Target, Spx/MgsR family RNA polymerase-binding regulatory protein from Enterococcus faecium: MMIKLYTGSGCSSSRRAKRWLIVHDIPFIEQNLIRQPLTKNEFIHLLKLTNNGVTEMLSTHSISYKNLVHRIDELSLSELYIEIRTSPSLLKKPIIYDQSAKQSSP

Starting binder, a minibinder: SKLEEEIRKELAREFVIAYGKKASDYDGVDSDEAYEKHFNIARDEVREKLKKEGKYSPESEKILKELAKKFLEEEKKERNQ

Predicted starting complex, target first:
Amino acid sequence: MMIKLYTGSGCSSSRRAKRWLIVHDIPFIEQNLIRQPLTKNEFIHLLKLTNNGVTEMLSTHSISYKNLVHRIDELSLSELYIEIRTSPSLLKKPIIYDQSAKQSSP
Amino acid sequence: SKLEEEIRKELAREFVIAYGKKASDYDGVDSDEAYEKHFNIARDEVREKLKKEGKYSPESEKILKELAKKFLEEEKKERNQ
């Protein structure tokens, strides 16, 4: 279908990715994570797209990550999602992927 | 041309996906080598799509290489702003 672009407010990398899509006339759907945080289902969907697990999605330089890293492998998916909702700075931004599975169910 | 426009759109699409992977994979490391690596991956993905669709030729290869070079130059200009 089209590119899904998850952005952060005040994020220069998010603005550059968006500008690139607009300049090259590439259709996309933007979701600003400040206004529309990931749902649990969206988090699980994105996690399934990773090659190396959730660490691929996380900002490893953040203090929130450093506080989490020692126990991350012990967390359930629900617990990990709660950590991310509690500390949004844990997520790397932007998140970009080909959205083919976002169609509504009948 | 229609072929050139098709290649341009596919390359731009693969490039932005590669940009997202660079930001994700290198934990904030921002180097010309990292960007060029991901740009080359994007170019190669488009080449494989062209082969799959029976559209790969000396003409399409020339177009692909010229556009990939142009996109890399544009990204370098954006980074220096």
């Amino acid at each position: 279908m089209m590119i899904k672009l998850y952005t952060g407010s005040g994020c220069s990398s998010s603005r550059r990715a968006k500008r690139w899509l607009i300049v090259h006339d590439i259709p996309f759907i933007e979701q600003n994570l400040i206004r529309q945080p990931l749902t649990k289902n969206e988090f699980i969907h994105l996690l399934k797209l990773t090659n190396n697990g959730v660490t691929e999605m996380l900002s490893t330089h953040s203090i929130s990550y450093k506080n989490l890293v020692h126990r991350i492998d012990e967390l359930s998916l629900s617990e990990l999602y709660i950590e991310i909702r509690t500390s949004p700075s844990l997520l790397k931004k932007p998140i970009i992927y080909d959205q083919s599975a976002k169609q509504s169910s009948p | 041309s229609k072929l050139e426009e098709e290649i341009r759109k596919e390359l731009a699409r693969e490039f932005v996906i590669a940009y997202g992977k660079k930001a994700s994979d290198y934990d904030g490391v921002d180097s010309d080598e990292a960007y060029e690596k991901h740009f080359n991956i994007a170019r190669d993905e488009v080449r494989e799509k062209l082969k799959k669709e029976g559209k790969y030729s000396p003409e399409s290869e020339k177009i692909l290489k010229e556009l990939a070079k142009k996109f890399l130059e544009e990204e370098k200009k954006e980074r220096n702003q």

Every structure and every outcome below was computed, with a structure prediction model's view of the interface deciding each verdict; nothing was measured in an assay.

## Mutant 1: F15H

The first mutant carried one change, F15H, in the binder's helix 1. It was predicted to be deleterious, so the starting design stayed the reference. Phe15 had packed against the target's Trp20, and His15 still did. New polar contacts reached the target's Arg16 from the binder's Asp30 and Tyr35, but did not compensate. A plausible reason is that histidine, smaller and more polar, made a weaker partner for tryptophan.

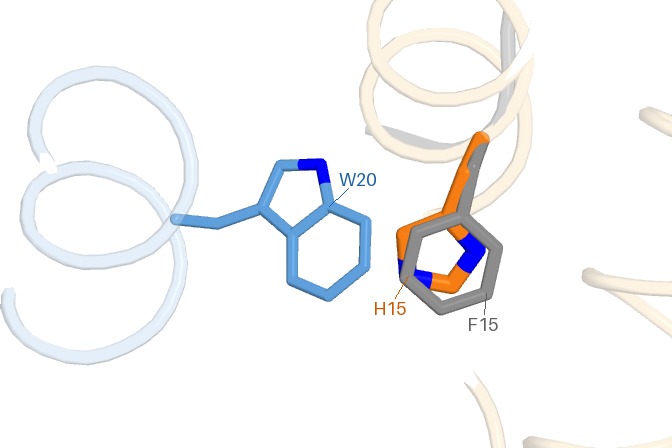
F15H, with the old side chain in gray, the new one in orange and the target's Trp20 in blue. Here and below, any dashes link polar atoms that lie close in one sampled model; the text counts only contacts that most of the models share.

## Mutant 2: K21R and F71H

Two changes were made together: K21R near the end of helix 1 and F71H in helix 3. By the model, this mutant was less likely to bind than the reference, which was kept. Neither Lys21 nor Arg21 held a steady contact. Phe71 had lain against the target's Trp20 and His24; His71 kept only Trp20, although the binder's Phe39 newly reached that residue. The reduced nonpolar surface at 71 may have contributed, but the changes were not separated.

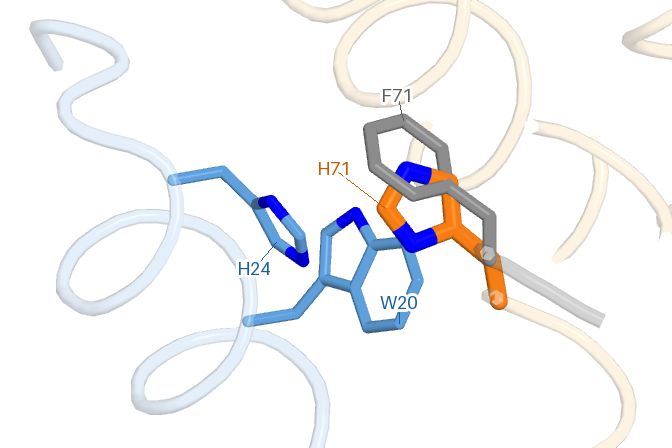
F71H beside the target's Trp20 and His24.

## Mutant 3: F15W, V16E and F71L

This mutant combined F15W and V16E in helix 1 with F71L in helix 3. It was predicted to be strongly deleterious, and the reference did not change. Phe15 and Phe71 had both covered the target's Trp20, while Val16 sat among Ala17, Trp20, Leu21 and Ile96 of the target. The model no longer placed the complex with confidence, so no new contacts can be read. Putting a charge at 16, in a largely nonpolar pocket, is a likely contributor, though not an isolated one.

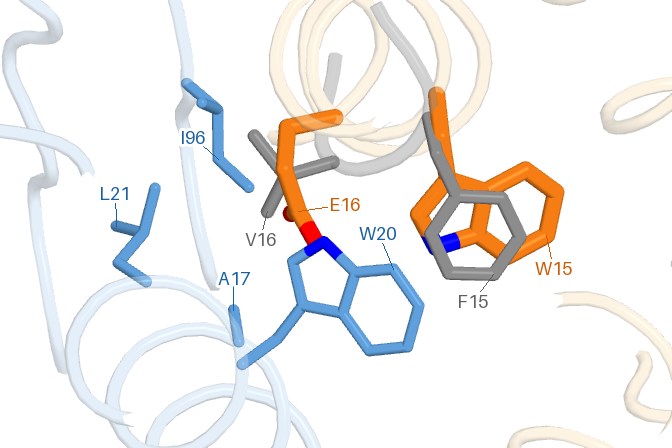
F15W and V16E, laid onto the earlier pose, near the target's Ala17, Trp20, Leu21 and Ile96.

## Mutant 4: D27M and E75R

D27M, in the loop after helix 1, was paired with E75R in helix 3. The prediction was again deleterious, and the reference stood. Asp27 had contacted the target's His61, partly through a backbone hydrogen bond; Met27 merely grazed Ser59. Glu75 had formed a salt bridge with the target's Arg16, whereas Arg75 brought a second positive charge near it while packing against Trp20. Repulsion between the two arginines probably hurt, but the share owed to each change is unknown.

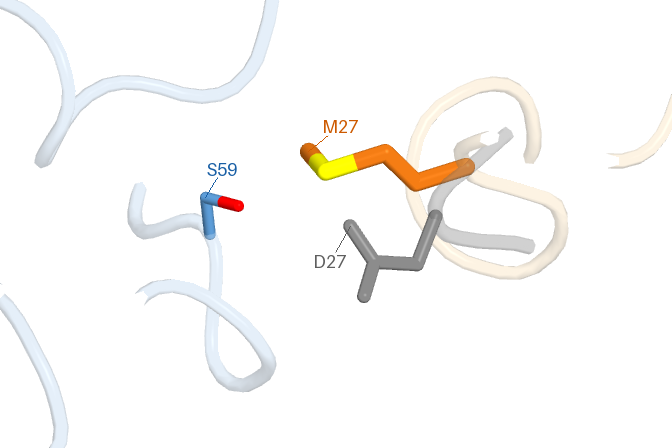
D27M near the target's Ser59.

## Mutant 5: E75W

Position 75 in helix 3 was changed alone, by E75W. This mutant was predicted to be beneficial and became the new reference. The salt bridge from Glu75 to the target's Arg16 disappeared. In its place, Trp75 packed against both Arg16 and Trp20 of the target, and its backbone hydrogen-bonded to Arg16. The broad aromatic side chain probably gained more from covering these two residues than the lost charge pair had supplied.

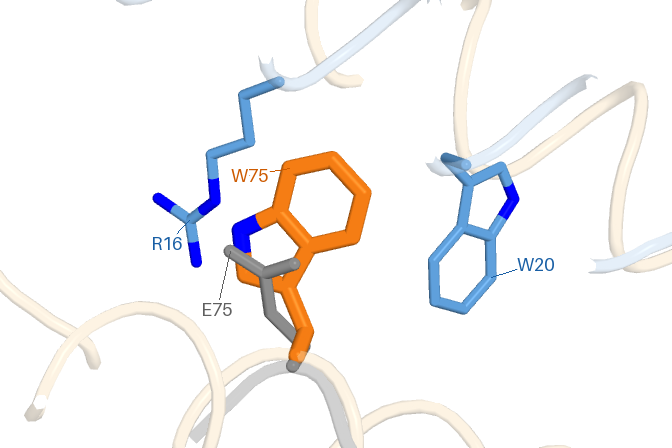
E75W against the target's Arg16 and Trp20.

## Mutant 6: K70T, E74I and W75L

Three helix 3 changes, K70T, E74I and W75L, were added to the Trp75 reference. The result was less likely to bind, by the model, and was not carried forward. Position 70 had no steady contact before or after. Glu74 had packed against the target's Trp20 and hydrogen-bonded to His24; Ile74 only brushed Trp20. Leu75 kept Trp20 but lost Arg16. Leucine's smaller, non-aromatic surface and isoleucine's inability to hydrogen-bond through its side chain may both have mattered.

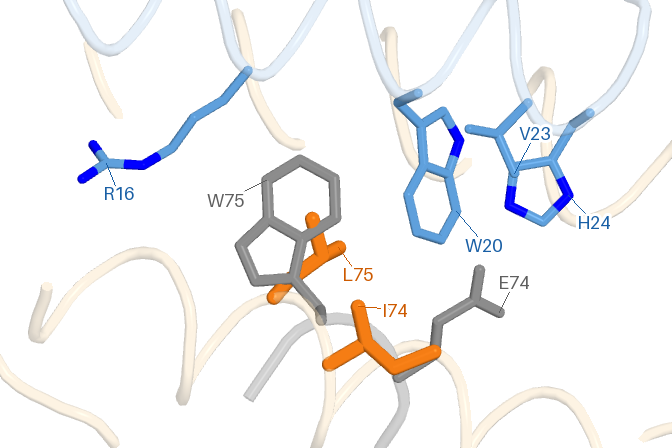
E74I and W75L near the target's Arg16, Trp20, Val23 and His24.

## Mutant 7: S24D

A single change, S24D, was made at the end of helix 1. It was predicted to be neutral, leaving the reference in place. Ser24 had packed against the target's Lys92; Asp24 kept that contact and added a hydrogen bond to Ser59. The binder also shifted, gaining some contacts, such as Tyr19 with the target's Arg16, and losing others, such as Val16 with Ile96. These exchanges may have roughly cancelled out.

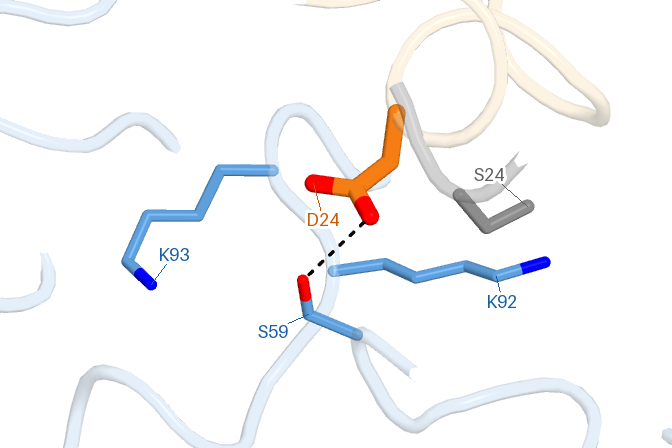
S24D near the target's Ser59, Lys92 and Lys93.

## Mutant 8: R13N, D27L and E74W

R13N in helix 1, D27L in the loop and E74W in helix 3 were tried together. This mutant was predicted to be strongly deleterious, so the reference remained. Arg13 had formed a salt bridge with the target's Asp98; the uncharged Asn13 packed against Met1 instead. Asp27 had hydrogen-bonded to Thr60 and His61, while Leu27 only skimmed Lys92. Trp74 covered the target's Arg19 and Trp20 but gave up the hydrogen bond to His24. The unreplaced polar contacts probably contributed, in proportions that cannot be assigned.

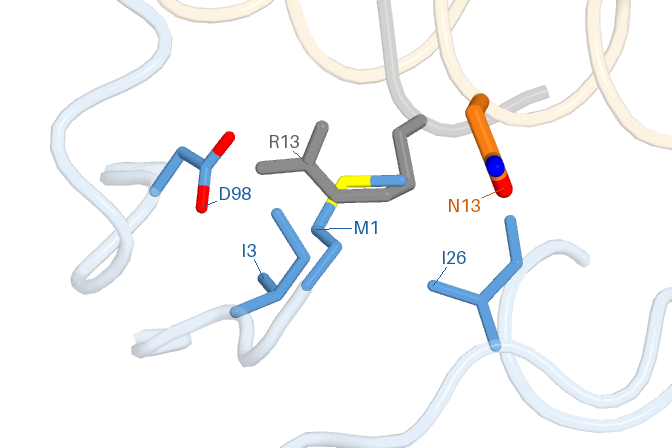
R13N among the target's Met1, Ile3, Ile26 and Asp98.

## Mutant 9: S24D and D27E

S24D returned, now accompanied by D27E. The pair was predicted to be beneficial, and both changes entered the reference. Asp24 hydrogen-bonded to the target's Ser59 and His61. Glu27 exchanged Asp27's contacts with Thr60 and His61 for hydrogen bonds to the side chains and backbone of Ser12 and Ser13, and also packed against Cys11. The binder shifted, and Arg13 lost its salt bridge with Asp98. Since S24D alone had been neutral, Glu27's longer acidic side chain probably supplied the advantage, at least alongside Asp24.

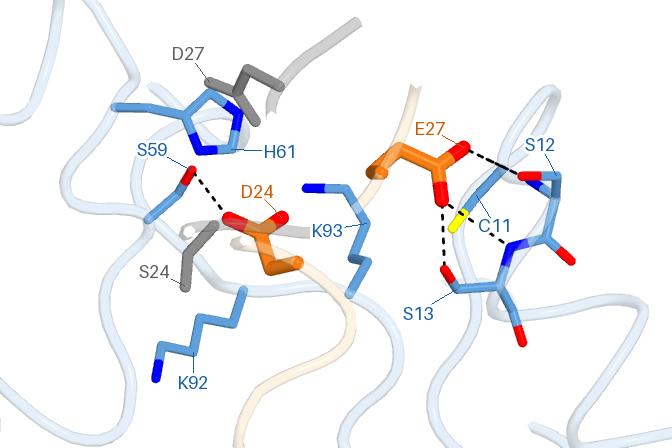
S24D and D27E near the target's Cys11, Ser12, Ser13, Ser59, His61, Lys92 and Lys93.

## Mutant 10: I17A, K70E and E74V

I17A in helix 1 was combined with K70E and E74V in helix 3. The mutant was far less likely to bind, by the model, and the reference was retained. Ile17 had packed against the target's Ile3, Lys70 had lightly touched Trp20, Val23 and His24, and Glu74 had no steady contact. The complex was no longer placed confidently. Alanine's smaller nonpolar surface may have weakened the contact with Ile3, but the three changes cannot be disentangled.

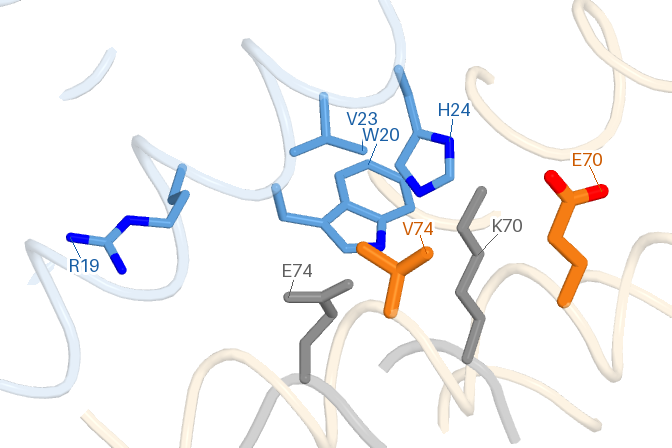
K70E and E74V near the target's Arg19, Trp20, Val23 and His24.

## Mutant 11: I17S

Position 17 was then changed alone, by I17S. The prediction was strongly deleterious, and the reference held. Ile17's packing against the target's Ile3 was lost, and Ser17 made only a glancing contact with Ile96. The binder shifted, and contacts gained by Arg8 and Arg13 did not rescue it. A small polar side chain was probably a poor substitute for isoleucine beside a nonpolar residue.

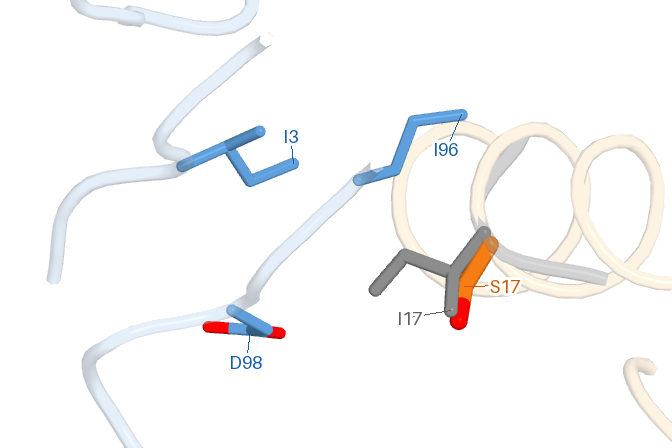
I17S near the target's Ile3, Ile96 and Asp98.

## Mutant 12: I17Y and Y35E

I17Y was joined by Y35E in helix 2. Together they were predicted to be deleterious, and neither was kept. Tyr17 packed against the target's Ile96, Tyr97 and Asp98 and hydrogen-bonded to Asp98, but no longer covered Ile3. Glu35 formed a salt bridge with Arg16, which Tyr35 had only lightly touched. The local contacts therefore do not readily explain the decline; the loss of Ile3 is one possible cause.

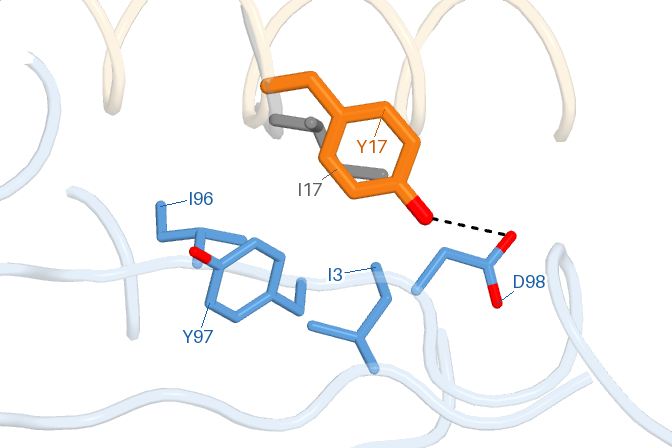
I17Y near the target's Ile3, Ile96, Tyr97 and Asp98.

## Mutant 13: K70T

K70T was made alone in helix 3. It was predicted to be neutral, and Lys70 stayed in the reference. Lys70 had touched the target's Trp20, Val23 and His24 only lightly, and Thr70 grazed Trp20 alone. With so little contact at stake, a small effect was plausible.

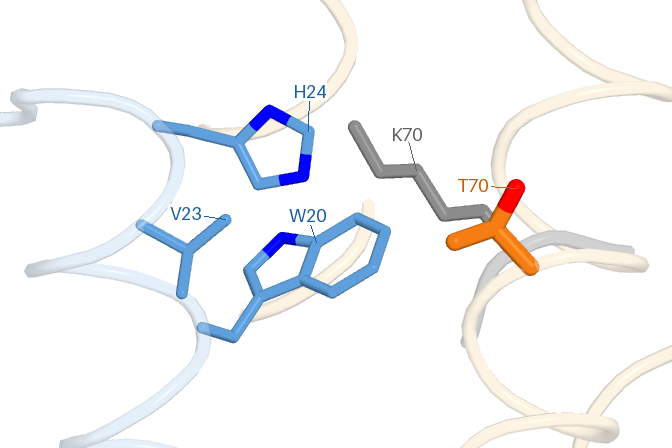
K70T near the target's Trp20, Val23 and His24.

## Mutant 14: K52R and E78Q

K52R in helix 2 and E78Q in helix 3 were made together. The model judged the mutant neutral, so the reference was unchanged. Position 52 had no steady contact with either residue. Glu78 had formed a salt bridge with the target's Arg16; Gln78 instead hydrogen-bonded to that residue's backbone and packed against Arg19. These polar contacts may have offset the lost charge pair.

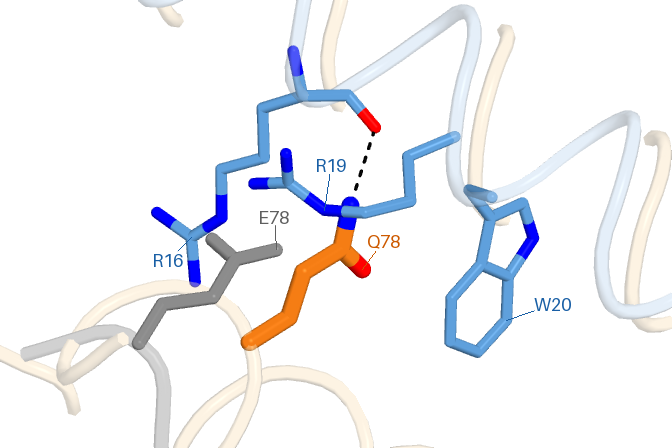
E78Q near the target's Arg16, Arg19 and Trp20.

## Mutant 15: K21P and F71W

K21P in helix 1 was paired with F71W in helix 3. This mutant was predicted to be strongly deleterious and was set aside. Lys21's backbone had hydrogen-bonded to the target's Lys92; Pro21 lost that bond and only brushed Lys92, Pro94 and Ile96. Trp71 kept Phe71's contact with Trp20 and added His24. The binder shifted as well. Proline often disturbs helices, which may explain part of the loss, but F71W was not tested separately.

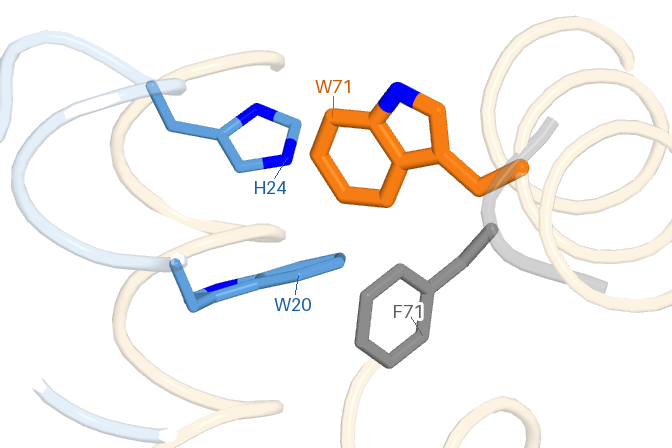
F71W near the target's Trp20 and His24.

## Mutant 16: Y19F, K70E and F71M

Y19F in helix 1 was combined with K70E and F71M in helix 3. The mutant was predicted to be beneficial, and all three changes joined the reference. Phe19 gave up Tyr19's hydrogen bond to the target's Ser13 but packed against Ser13 and Arg16. Glu70 packed against Trp20 and hydrogen-bonded to His24, while Met71 covered Arg16 as well as Trp20. The added packing and polar contact plausibly helped, though no single change can claim the gain.

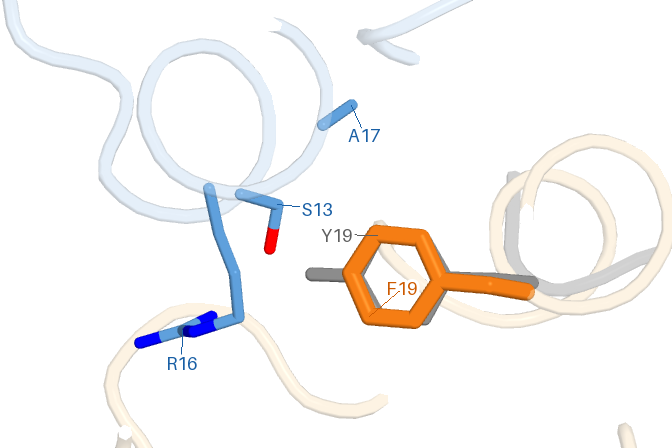
Y19F near the target's Ser13, Arg16 and Ala17.

## Mutant 17: G20W

The next change, G20W, lay in helix 1. It was predicted to be strongly deleterious, and the reference was kept. Gly20 had only skimmed the target's Lys92, Pro94 and Ile96. Trp20 of the binder packed against the target's Ser13, Ala17, Pro94 and Ile96, but neighboring Val16 lost Ala17 and Leu21, and Phe19 lost Ser13. The large side chain probably crowded out those established contacts.

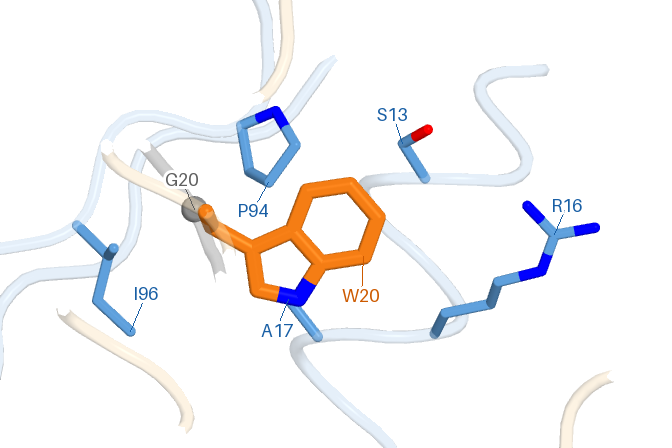
G20W near the target's Ser13, Arg16, Ala17, Pro94 and Ile96.

## The final design

The best design overall was mutant 16, carrying Y19F, S24D, D27E, K70E, F71M and E75W. By the model, it was far more likely to bind than the starting design, and its interface was placed confidently.

Final binder: SKLEEEIRKELAREFVIAFGKKADDYEGVDSDEAYEKHFNIARDEVREKLKKEGKYSPESEKILKELAKEMLEEWKKERNQ

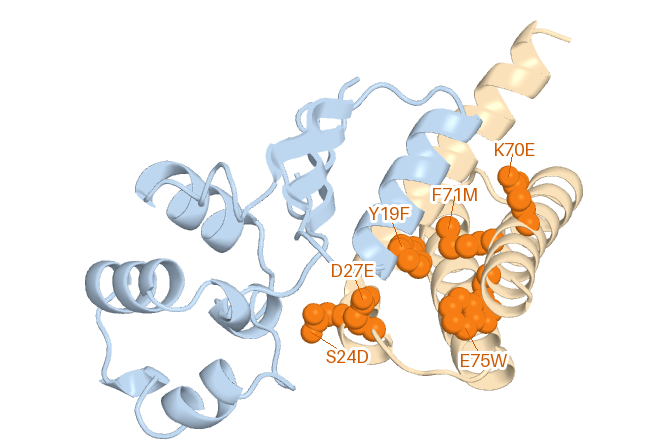
The whole final complex, with the target in pale blue, the binder in pale orange and the side chains that differ from the start shown as orange spheres.

## What this target wants from a binder

The predictions favor a nonpolar helix 1 face against the target's helical surface. Phe15 suits Trp20 better than histidine did. Ile17 deserves particular protection: serine alone was strongly deleterious, and the combinations containing alanine or tyrosine also declined. Val16 fits a largely nonpolar pocket, where a charge looks risky, although glutamate was tested only in combination. Gly20 should stay small.

Around the rim, polar side chains matched to the target are favored. Arg13 can pair with Asp98, and Glu27 can hydrogen-bond to Ser12 and Ser13. Asp24 contacts Ser59 but was neutral alone.

On helix 3, Trp75 was beneficial by itself, although the final model shows no steady contact for it; arginine there risks repulsion with Arg16. Met71 and Glu70 appeared in a beneficial combination, covering Trp20, with Glu70 also reaching His24, but their separate effects remain unknown. Glu74 and Glu78 can pair with Arg19 and Arg16. Replacing Glu74 with nonpolar residues accompanied every decline in which it was tried, never in isolation, while glutamine at 78 was tolerated alongside K52R.

Above all, the predictions caution against judging a change by its new contacts alone: a larger side chain can gain several and still cost the interface more.